Mutating a nanobody against an integrase SAM-like domain

The target is an integrase SAM-like N-terminal domain-containing protein from unclassified Deltaproteobacteria.

Target sequence, possibly one domain of the protein: MSLANRMQQHWNEVKIFMKKEWPRFSGTTLQSINGNFDRFLFYLKDNYNNFPLEEAIARQKIQNFLNKLENLPE

Starting nanobody, numbered sequentially rather than by an antibody scheme: EVQLVESGGGLVQPGGSLRLSCAASGGTSSSNVMGWFRQAPGKEREFVAAIDIRSGRTAYADSVKGRFTISADNSKNTAYLQMNSLKPEDTAVYYCAKFYPFFNYDWGQGTLVTVSS

Predicted structure:
């Protein structure tokens, strides 16, 4: 299952995680993302500098969170 | 068009060290982010480390954190990956990359690293 699909499937949990990890995201922004990975990336680019690096970091953080949530081996 | 020239691979014993280099030349780019991915046989290419060559900010995959160090020489448009405490599971072809928005990359030719007794 793709990272994008996993994020959508677990959006309630991921939303809480995103609020902690990317504090510049408002509640309205999180509601607009609504589990869509591409929208998350567009808001990430809009709110944070050095987007290619932040994109790599964000993918790693989301993947690690989902792995722990789903109790998958590391 | 950007050209990425990699060097530094080889065969090393477990616990050993290697240093990879990647020099960027040609073209104009909006991205200052360089890094490495690696691909073991039968596996998908995975992120290893990245650095913004102007600011020095870094990111690492969890599997290499504390063992690998990425650095840069901005005057040479070159990134370096110092790989310490190497394990057999680090065996892969290591690809230097220049990072662009939305997971777009320019790729180097790849450098084989083999960690074996």
């Amino acid at each position: 299952m793709s990272l994008a699909n996993r994020m959508q499937q677990h959006w309630n949990e991921v939303k809480i995680f995103m609020k902690k990890e990317w504090p510049r995201f408002s509640g309205t922004t999180l509601q607009s993302i609504n589990g869509n990975f591409d929208r998350f990336l567009f808001y990430l680019k809009d709110n944070y500098n050095n987007f290619p690096l932040e994109e790599a970091i964000a993918r790693q953080k989301i993947q690690n969170f989902l792995n722990k949530l789903e109790n998958l081996p590391e | 068009e950007v050209q990425l020239v990699e060097s530094g691979g080889g065969l090393v014993q477990p616990g050993g060290s290697l240093r990879l280099s990647c020099a960027a030349s040609g073209g104009t780019s909006s991205s200052n982010v360089m890094g490495w991915f690696r691909q073991a046989p039968g596996k998908e290419r995975e992120f290893v480390a990245a650095i913004d060559i102007r600011s020095g900010r870094t990111a690492y995959a969890d599997s290499v954190k504390g063992r690998f160090t990425i650095s840069a020489d901005n005057s040479k448009n070159t990134a370096y990956l110092q790989m310490n405490s190497l394990k057999p599971e680090d065996t892969a072809v290591y690809y230097c990359a220049k990072f662009y928005p939305f997971f777009n990359y320019d790729w180097g030719q790849g450098t084989l690293v083999t960690v074996s007794s």

All structures here, and all judgments of whether binding rises, falls or holds, are computed rather than measured.

The first variant carries F102→W in the binder's CDR3. The phenylalanine rests against the target's L41, K45 and F51, and its backbone forms a hydrogen bond with target E55. All told, the F102→W variant is predicted to bind more strongly. Tryptophan keeps the same partners and the hydrogen bond, so its broader ring probably covers this largely nonpolar patch more fully. This variant becomes the baseline, the design on which later mutations are made and against which they are compared.

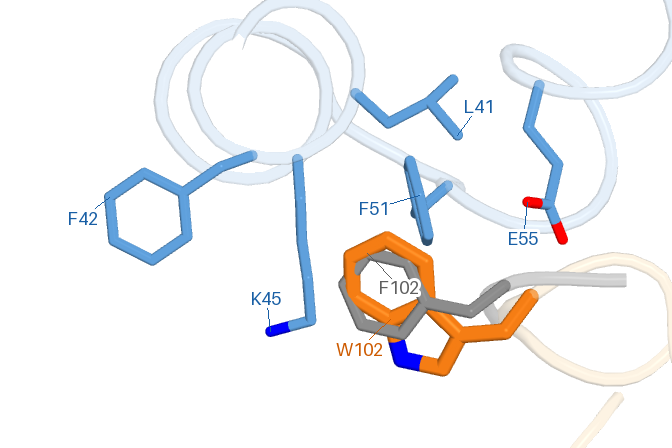
F102→W beside target L41, F42, K45, F51 and E55, with the old side chain in gray, the new one in orange and target residues in blue. Throughout, dashed lines are the polar contacts of just the one model drawn; the discussion ignores those that don't recur across predictions.

In CDR2, D52→K replaces an aspartate that hydrogen-bonds to N50, a loop residue of the target. The model points to greatly impaired binding, and the variant has no reliable placement on the target. Lysine is longer, oppositely charged and unable to accept a hydrogen bond, any of which could spoil the pairing. D52 stays.

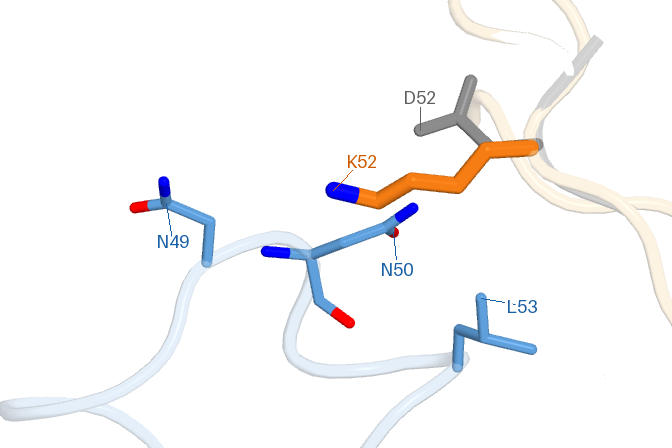
D52→K, overlaid on the baseline's pose, with target N49, N50 and L53.

R57→N, also in CDR2, alters an arginine that lies against target L53 and forms a salt bridge with target E54. Predicted affinity following R57→N turns out lower. The complex is too uncertain to read new contacts from, but a short, neutral asparagine presumably supplies neither the reach nor the charge that E54 favors. The baseline keeps R57.

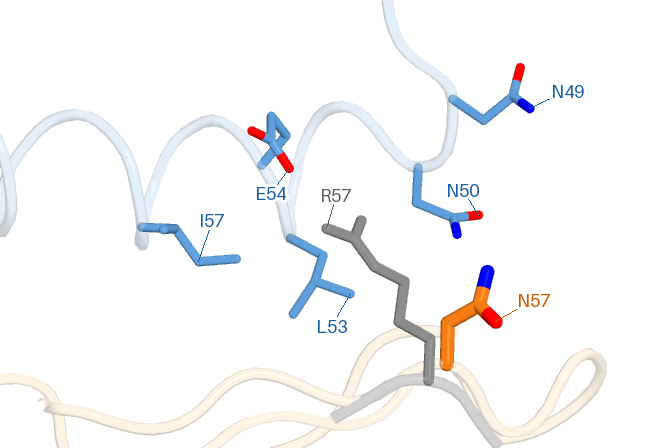
R57→N near target N49, N50, L53, E54 and I57.

The next variant combines S31→T in CDR1 with A59→Y in CDR2. The serine only grazes target P52, while the alanine contacts target I57. Evaluated together, the mutations are predicted to help binding greatly. Threonine still only grazes P52, whereas tyrosine extends along the target's helix from I57 to Q60 and K61. That added surface is the likelier explanation, though this variant alone cannot divide the credit. Both mutations enter the baseline.

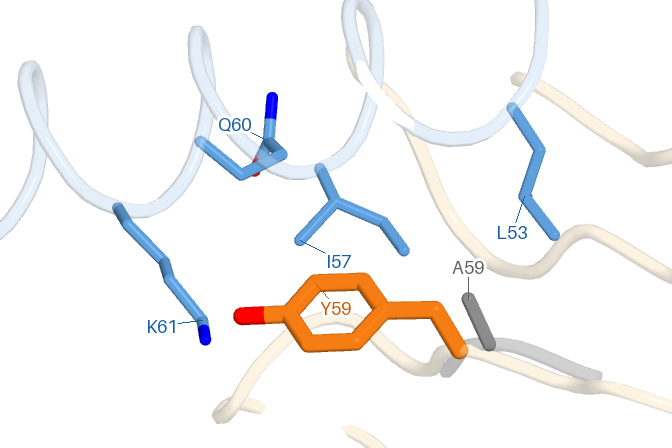
A59→Y with target L53, I57, Q60 and K61.

D52→G is paired with F103→Y in CDR3. The aspartate provides the hydrogen bond to target N50. The phenylalanine sits among the target's F37, L41, E55 and R59, with a backbone hydrogen bond to E55. In this model, the pair appears to leave the binder far worse at binding. Glycine loses the hydrogen bond and merely brushes target N50 and L53. Tyrosine keeps the backbone bond and the contact with R59 but no longer packs against F37 or L41. Either loss could be responsible, and neither mutation is kept.

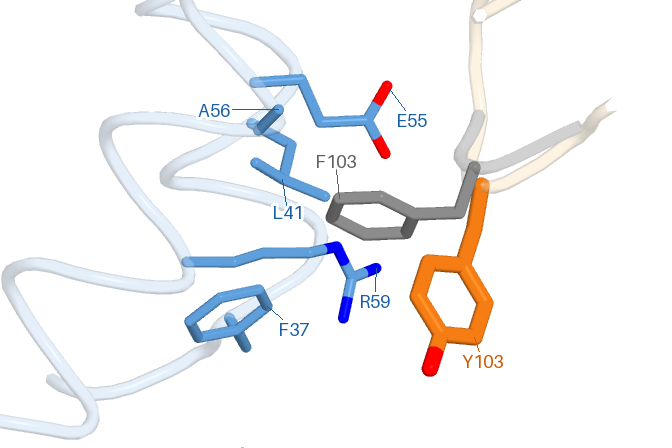
F103→Y with target F37, L41, E55, A56 and R59.

A50→V changes a CDR2 alanine that only just reaches target L53. All told, the A50→V variant is expected to bind much more strongly. Valine packs properly against L53, and its two methyl groups probably fill a small gap beside that hydrophobic side chain. V50 joins the baseline.

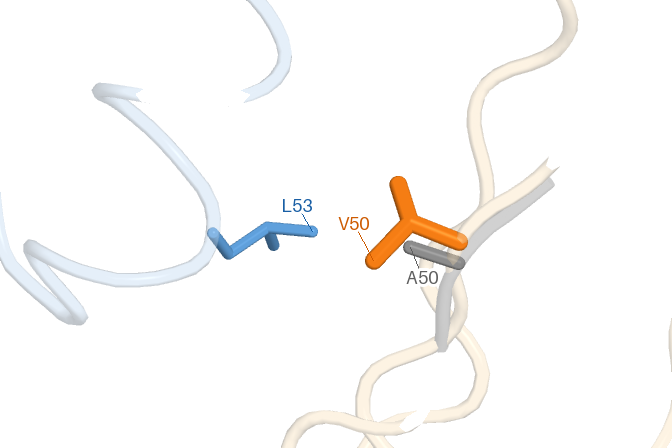
A50→V next to target L53.

F103→Y is now made alone, again replacing the ring that contacts target F37, L41, E55 and R59. The model's output is severely impaired binding. As before, tyrosine retains R59 and the backbone bond to E55 while losing its other packing. This mutation is therefore enough for a large predicted loss without D52→G. The added hydroxyl probably finds neither room nor a partner near F37 and L41, displacing the ring. F103 remains.

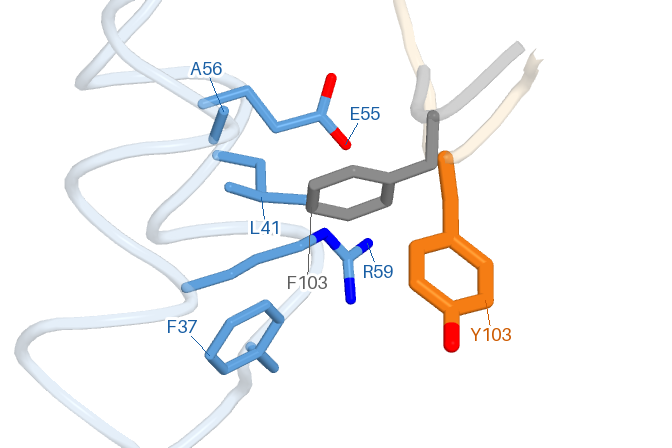
F103→Y alone, with target F37, L41, E55, A56 and R59.

Two neighbors in CDR3 change together in Y100→N and P101→I. The tyrosine lightly touches target P52 and E55, and the proline rests on target F51 and P52. Computed affinity following these mutations turns out much lower, with no dependable binding geometry. Proline restricts the backbone, so replacing it may loosen the loop that presents W102 and F103, but losing the tyrosine could also matter. The baseline is unchanged.

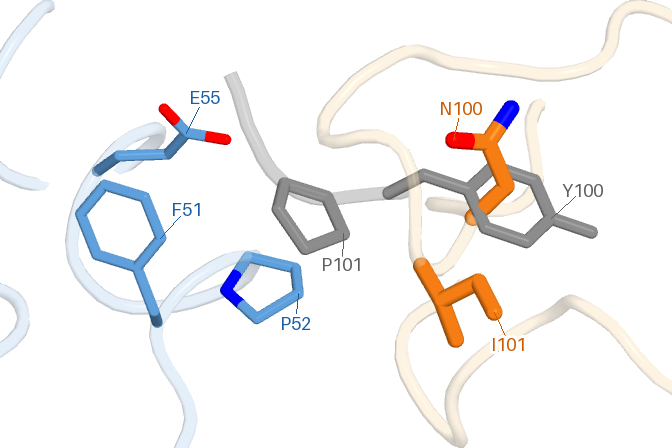
P101→I and Y100→N, overlaid on the baseline's pose, with target F51, P52 and E55.

V50→W puts the largest side chain where the binder's valine meets target L53. On evaluation, it is predicted to hurt binding badly, and the model cannot settle on a complex. Since valine improves on alanine here, the space seems to accept a little extra bulk but not an indole ring, which probably holds the surfaces apart. V50 is retained.

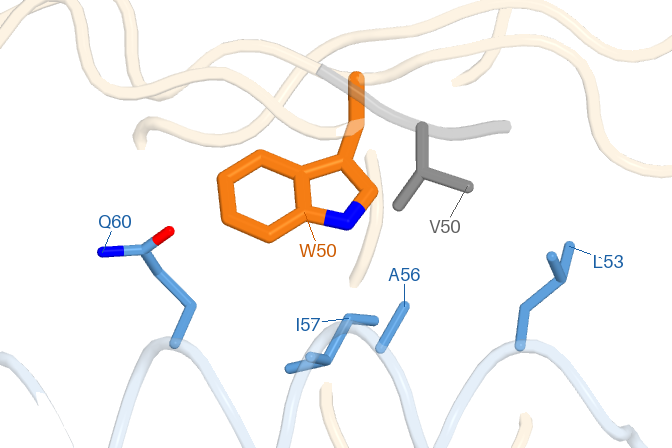
V50→W with target L53, A56, I57 and Q60.

Y59→A restores the binder's original residue in place of the tyrosine spanning target I57, Q60 and K61. In this model, the reversion appears to leave the binder far worse at binding. Alanine contacts only I57. Because T31 is still present, this variant isolates position 59 and supports the tyrosine as a major source of the earlier paired gain. Y59 stays.

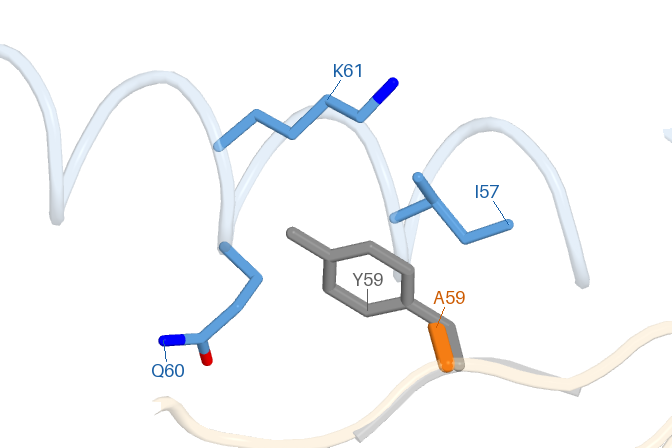
Y59→A with target I57, Q60 and K61.

W102→Q exchanges the CDR3 tryptophan for a flexible, polar residue. In the current baseline, the ring contacts target F42 as well as L41, K45 and F51. All told, the W102→Q variant is predicted to bind far more weakly. The backbone hydrogen bond to target E55 survives, but the packing disappears. With tryptophan ahead of phenylalanine and glutamine well behind tryptophan, this patch seems to reward a broad aromatic surface. The baseline keeps W102.

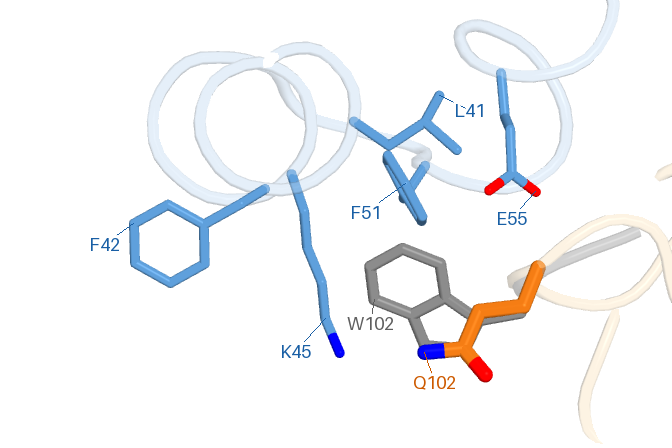
W102→Q with target L41, F42, K45, F51 and E55.

P101→K changes only the CDR3 proline that lies against target F51 and P52. The model reports heavily impaired binding and offers no trustworthy pose. Lysine would give up the backbone constraint and bring a charge to a nonpolar contact. Both variants lacking this proline fare badly, which fits a need for its compact, rigid ring. P101 is kept.

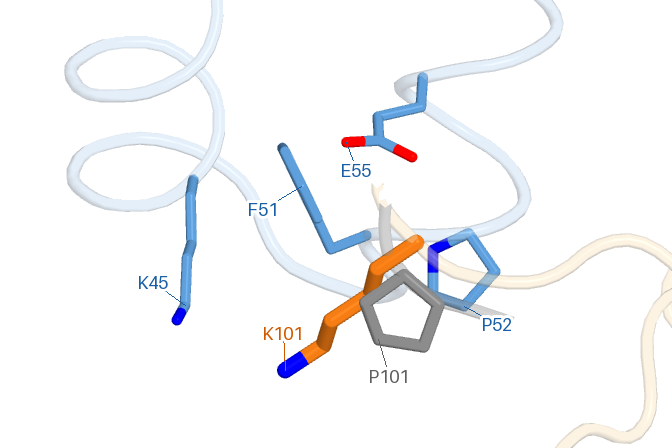
P101→K with target K45, F51, P52 and E55.

F99→N replaces a CDR3 phenylalanine that covers the target's small A56. Predicted affinity following F99→N turns out far lower, and the binder's position becomes uncertain. An alanine side chain offers no hydrogen-bonding partner, so a small polar amide is probably a poor substitute for a hydrophobic cover. F99 remains.

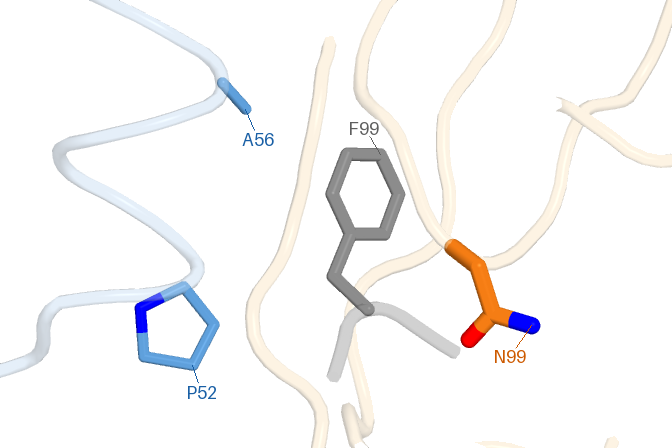
F99→N near target P52 and A56.

Y59→N places an amide at the CDR2 position where tyrosine contacts target I57, Q60 and K61. When binding is evaluated, the mutation is predicted to hurt it. Asparagine retains only I57, apparently being too short to reach the other two. The loss is smaller than with alanine, a difference the contacts do not explain. The tyrosine is retained.

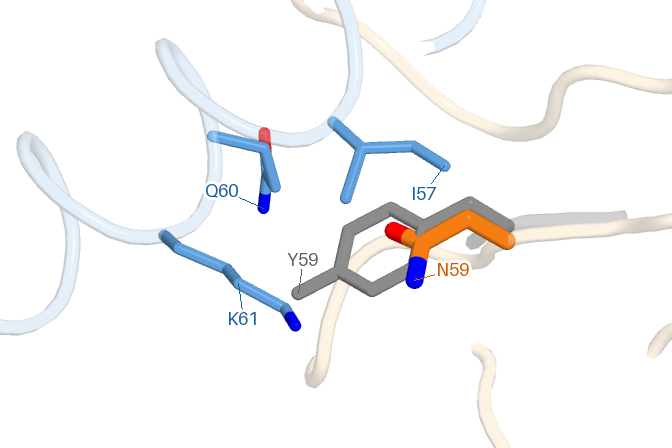
Y59→N with target I57, Q60 and K61.

V50→E introduces a negative charge in place of the CDR2 valine that packs against target L53. In this model, V50→E appears to leave the binder much worse at binding, without a credible docked arrangement. Burying a carboxylate against leucine is costly, and nearby target E54 may add repulsion. Together with alanine and tryptophan, this suggests that both size and nonpolar character matter here. V50 stays.

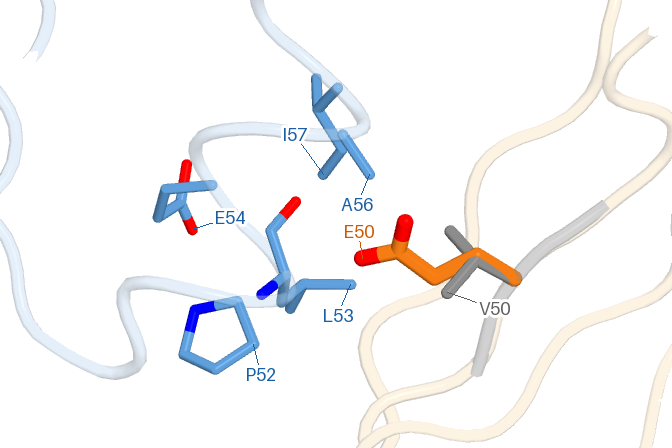
V50→E, overlaid on the baseline's pose, with target P52, L53, E54, A56 and I57.

R57→K in CDR2 comes with F99→L in CDR3. The arginine contacts target L53 and pairs with E54, while the phenylalanine covers target A56. All told, this variant is predicted to bind about as well as the baseline. Lysine preserves both the packing and the salt bridge, consistent with a need for a long, positive side chain. Leucine only skims target P52 and A56, yet its hydrophobic character may suffice where asparagine's polarity does not. Elsewhere, the binder's framework residue D62 loses its hydrogen bond to target N64. The separate effects are unknown, and with no net gain neither mutation is adopted.

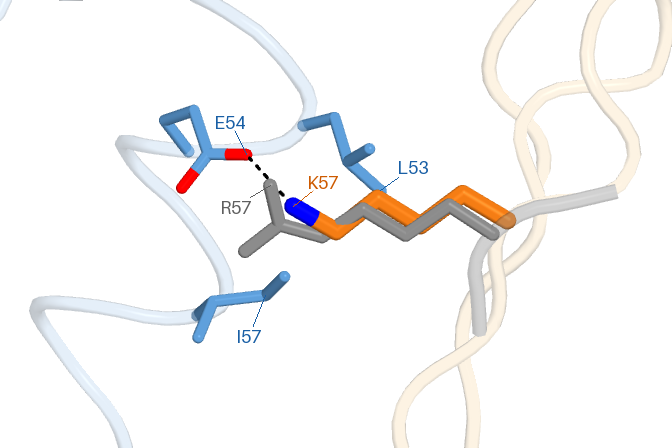
R57→K with target L53, E54 and I57.

Y59→A is next combined with Y100→R. The binder's Y59 spans target I57, Q60 and K61, whereas its Y100 just touches target P52 and E55. The modelled result is sharply impaired binding, with no convincing pose. Y59→A already causes a large predicted loss by itself, so little can be concluded about the arginine beyond its failure to compensate. Both tyrosines are kept.

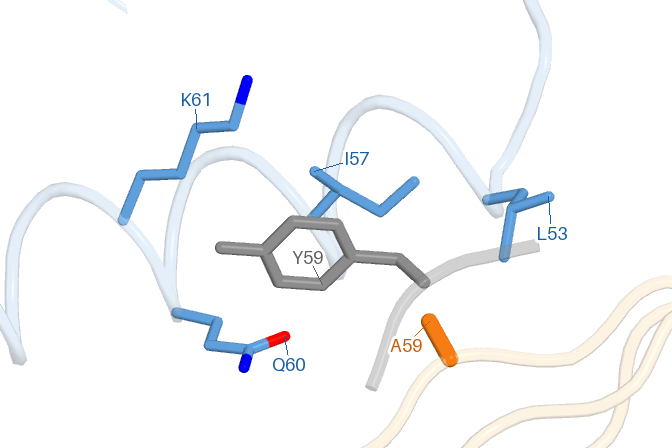
Y59→A with target L53, I57, Q60 and K61.

Y59→T puts a short, branched residue in place of the CDR2 ring lying across target I57, Q60 and K61. Computed affinity following Y59→T turns out much lower. Like alanine and asparagine, threonine contacts only I57. It carries a hydroxyl, as tyrosine does, so the important feature is probably the ring's reach and flat surface. Y59 remains.

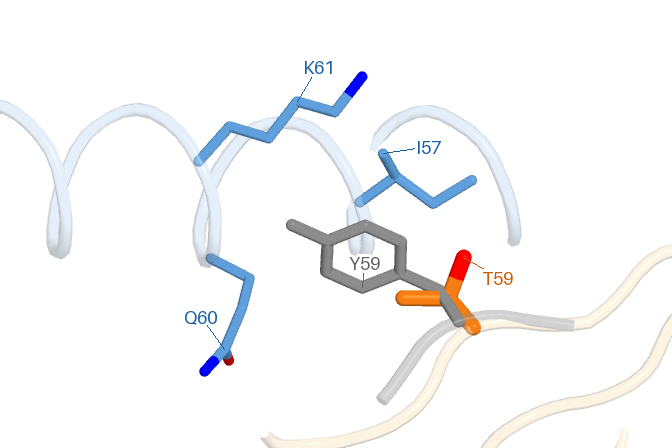
Y59→T with target I57, Q60 and K61.

The best design overall carries S31→T, A50→V, A59→Y and F102→W. It has a confidently modelled interface and is predicted to bind far better than the starting nanobody.

Its sequence: EVQLVESGGGLVQPGGSLRLSCAASGGTSSTNVMGWFRQAPGKEREFVAVIDIRSGRTYYADSVKGRFTISADNSKNTAYLQMNSLKPEDTAVYYCAKFYPWFNYDWGQGTLVTVSS

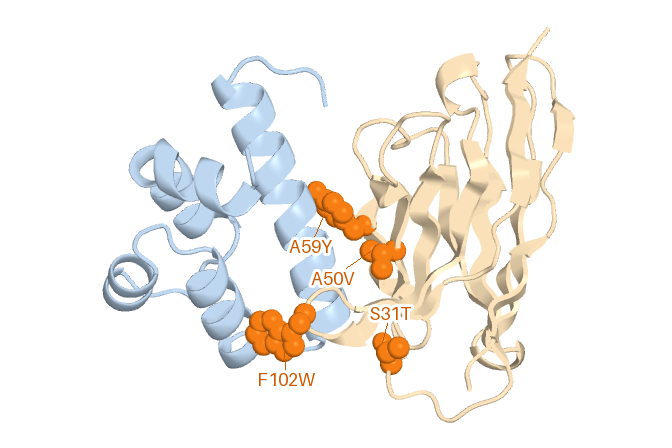
The final complex, with the target in pale blue, the binder in pale orange and side chains that differ from the start as orange spheres.

Against this mostly helical site, the predictions favor a binder whose CDR3 supplies closely fitted hydrophobic side chains. Tryptophan at 102 covers target L41, F42, K45 and F51, phenylalanine at 103 packs against F37, L41, E55 and R59, and both hydrogen-bond to E55 through the backbone. Proline is preferred at 101, against target F51 and P52. Position 99, over target A56, seems to need a hydrophobic residue, with leucine tolerated in the one combination tried.

In CDR2, the predictions favor valine at 50 against target L53, aspartate at 52 for target N50, a long positive side chain at 57 for target E54, and tyrosine at 59 across target I57, Q60 and K61. The binder's V33, F47 and D62 also contact the target but are never varied, and T31 has no demonstrated benefit of its own.

The changes to avoid, according to the predictions, are great bulk or negative charge at binder position 50, lysine at 52 or 101, short side chains at 57 or 59, polar amides at 99 or 102, and even one added hydroxyl on the ring at 103.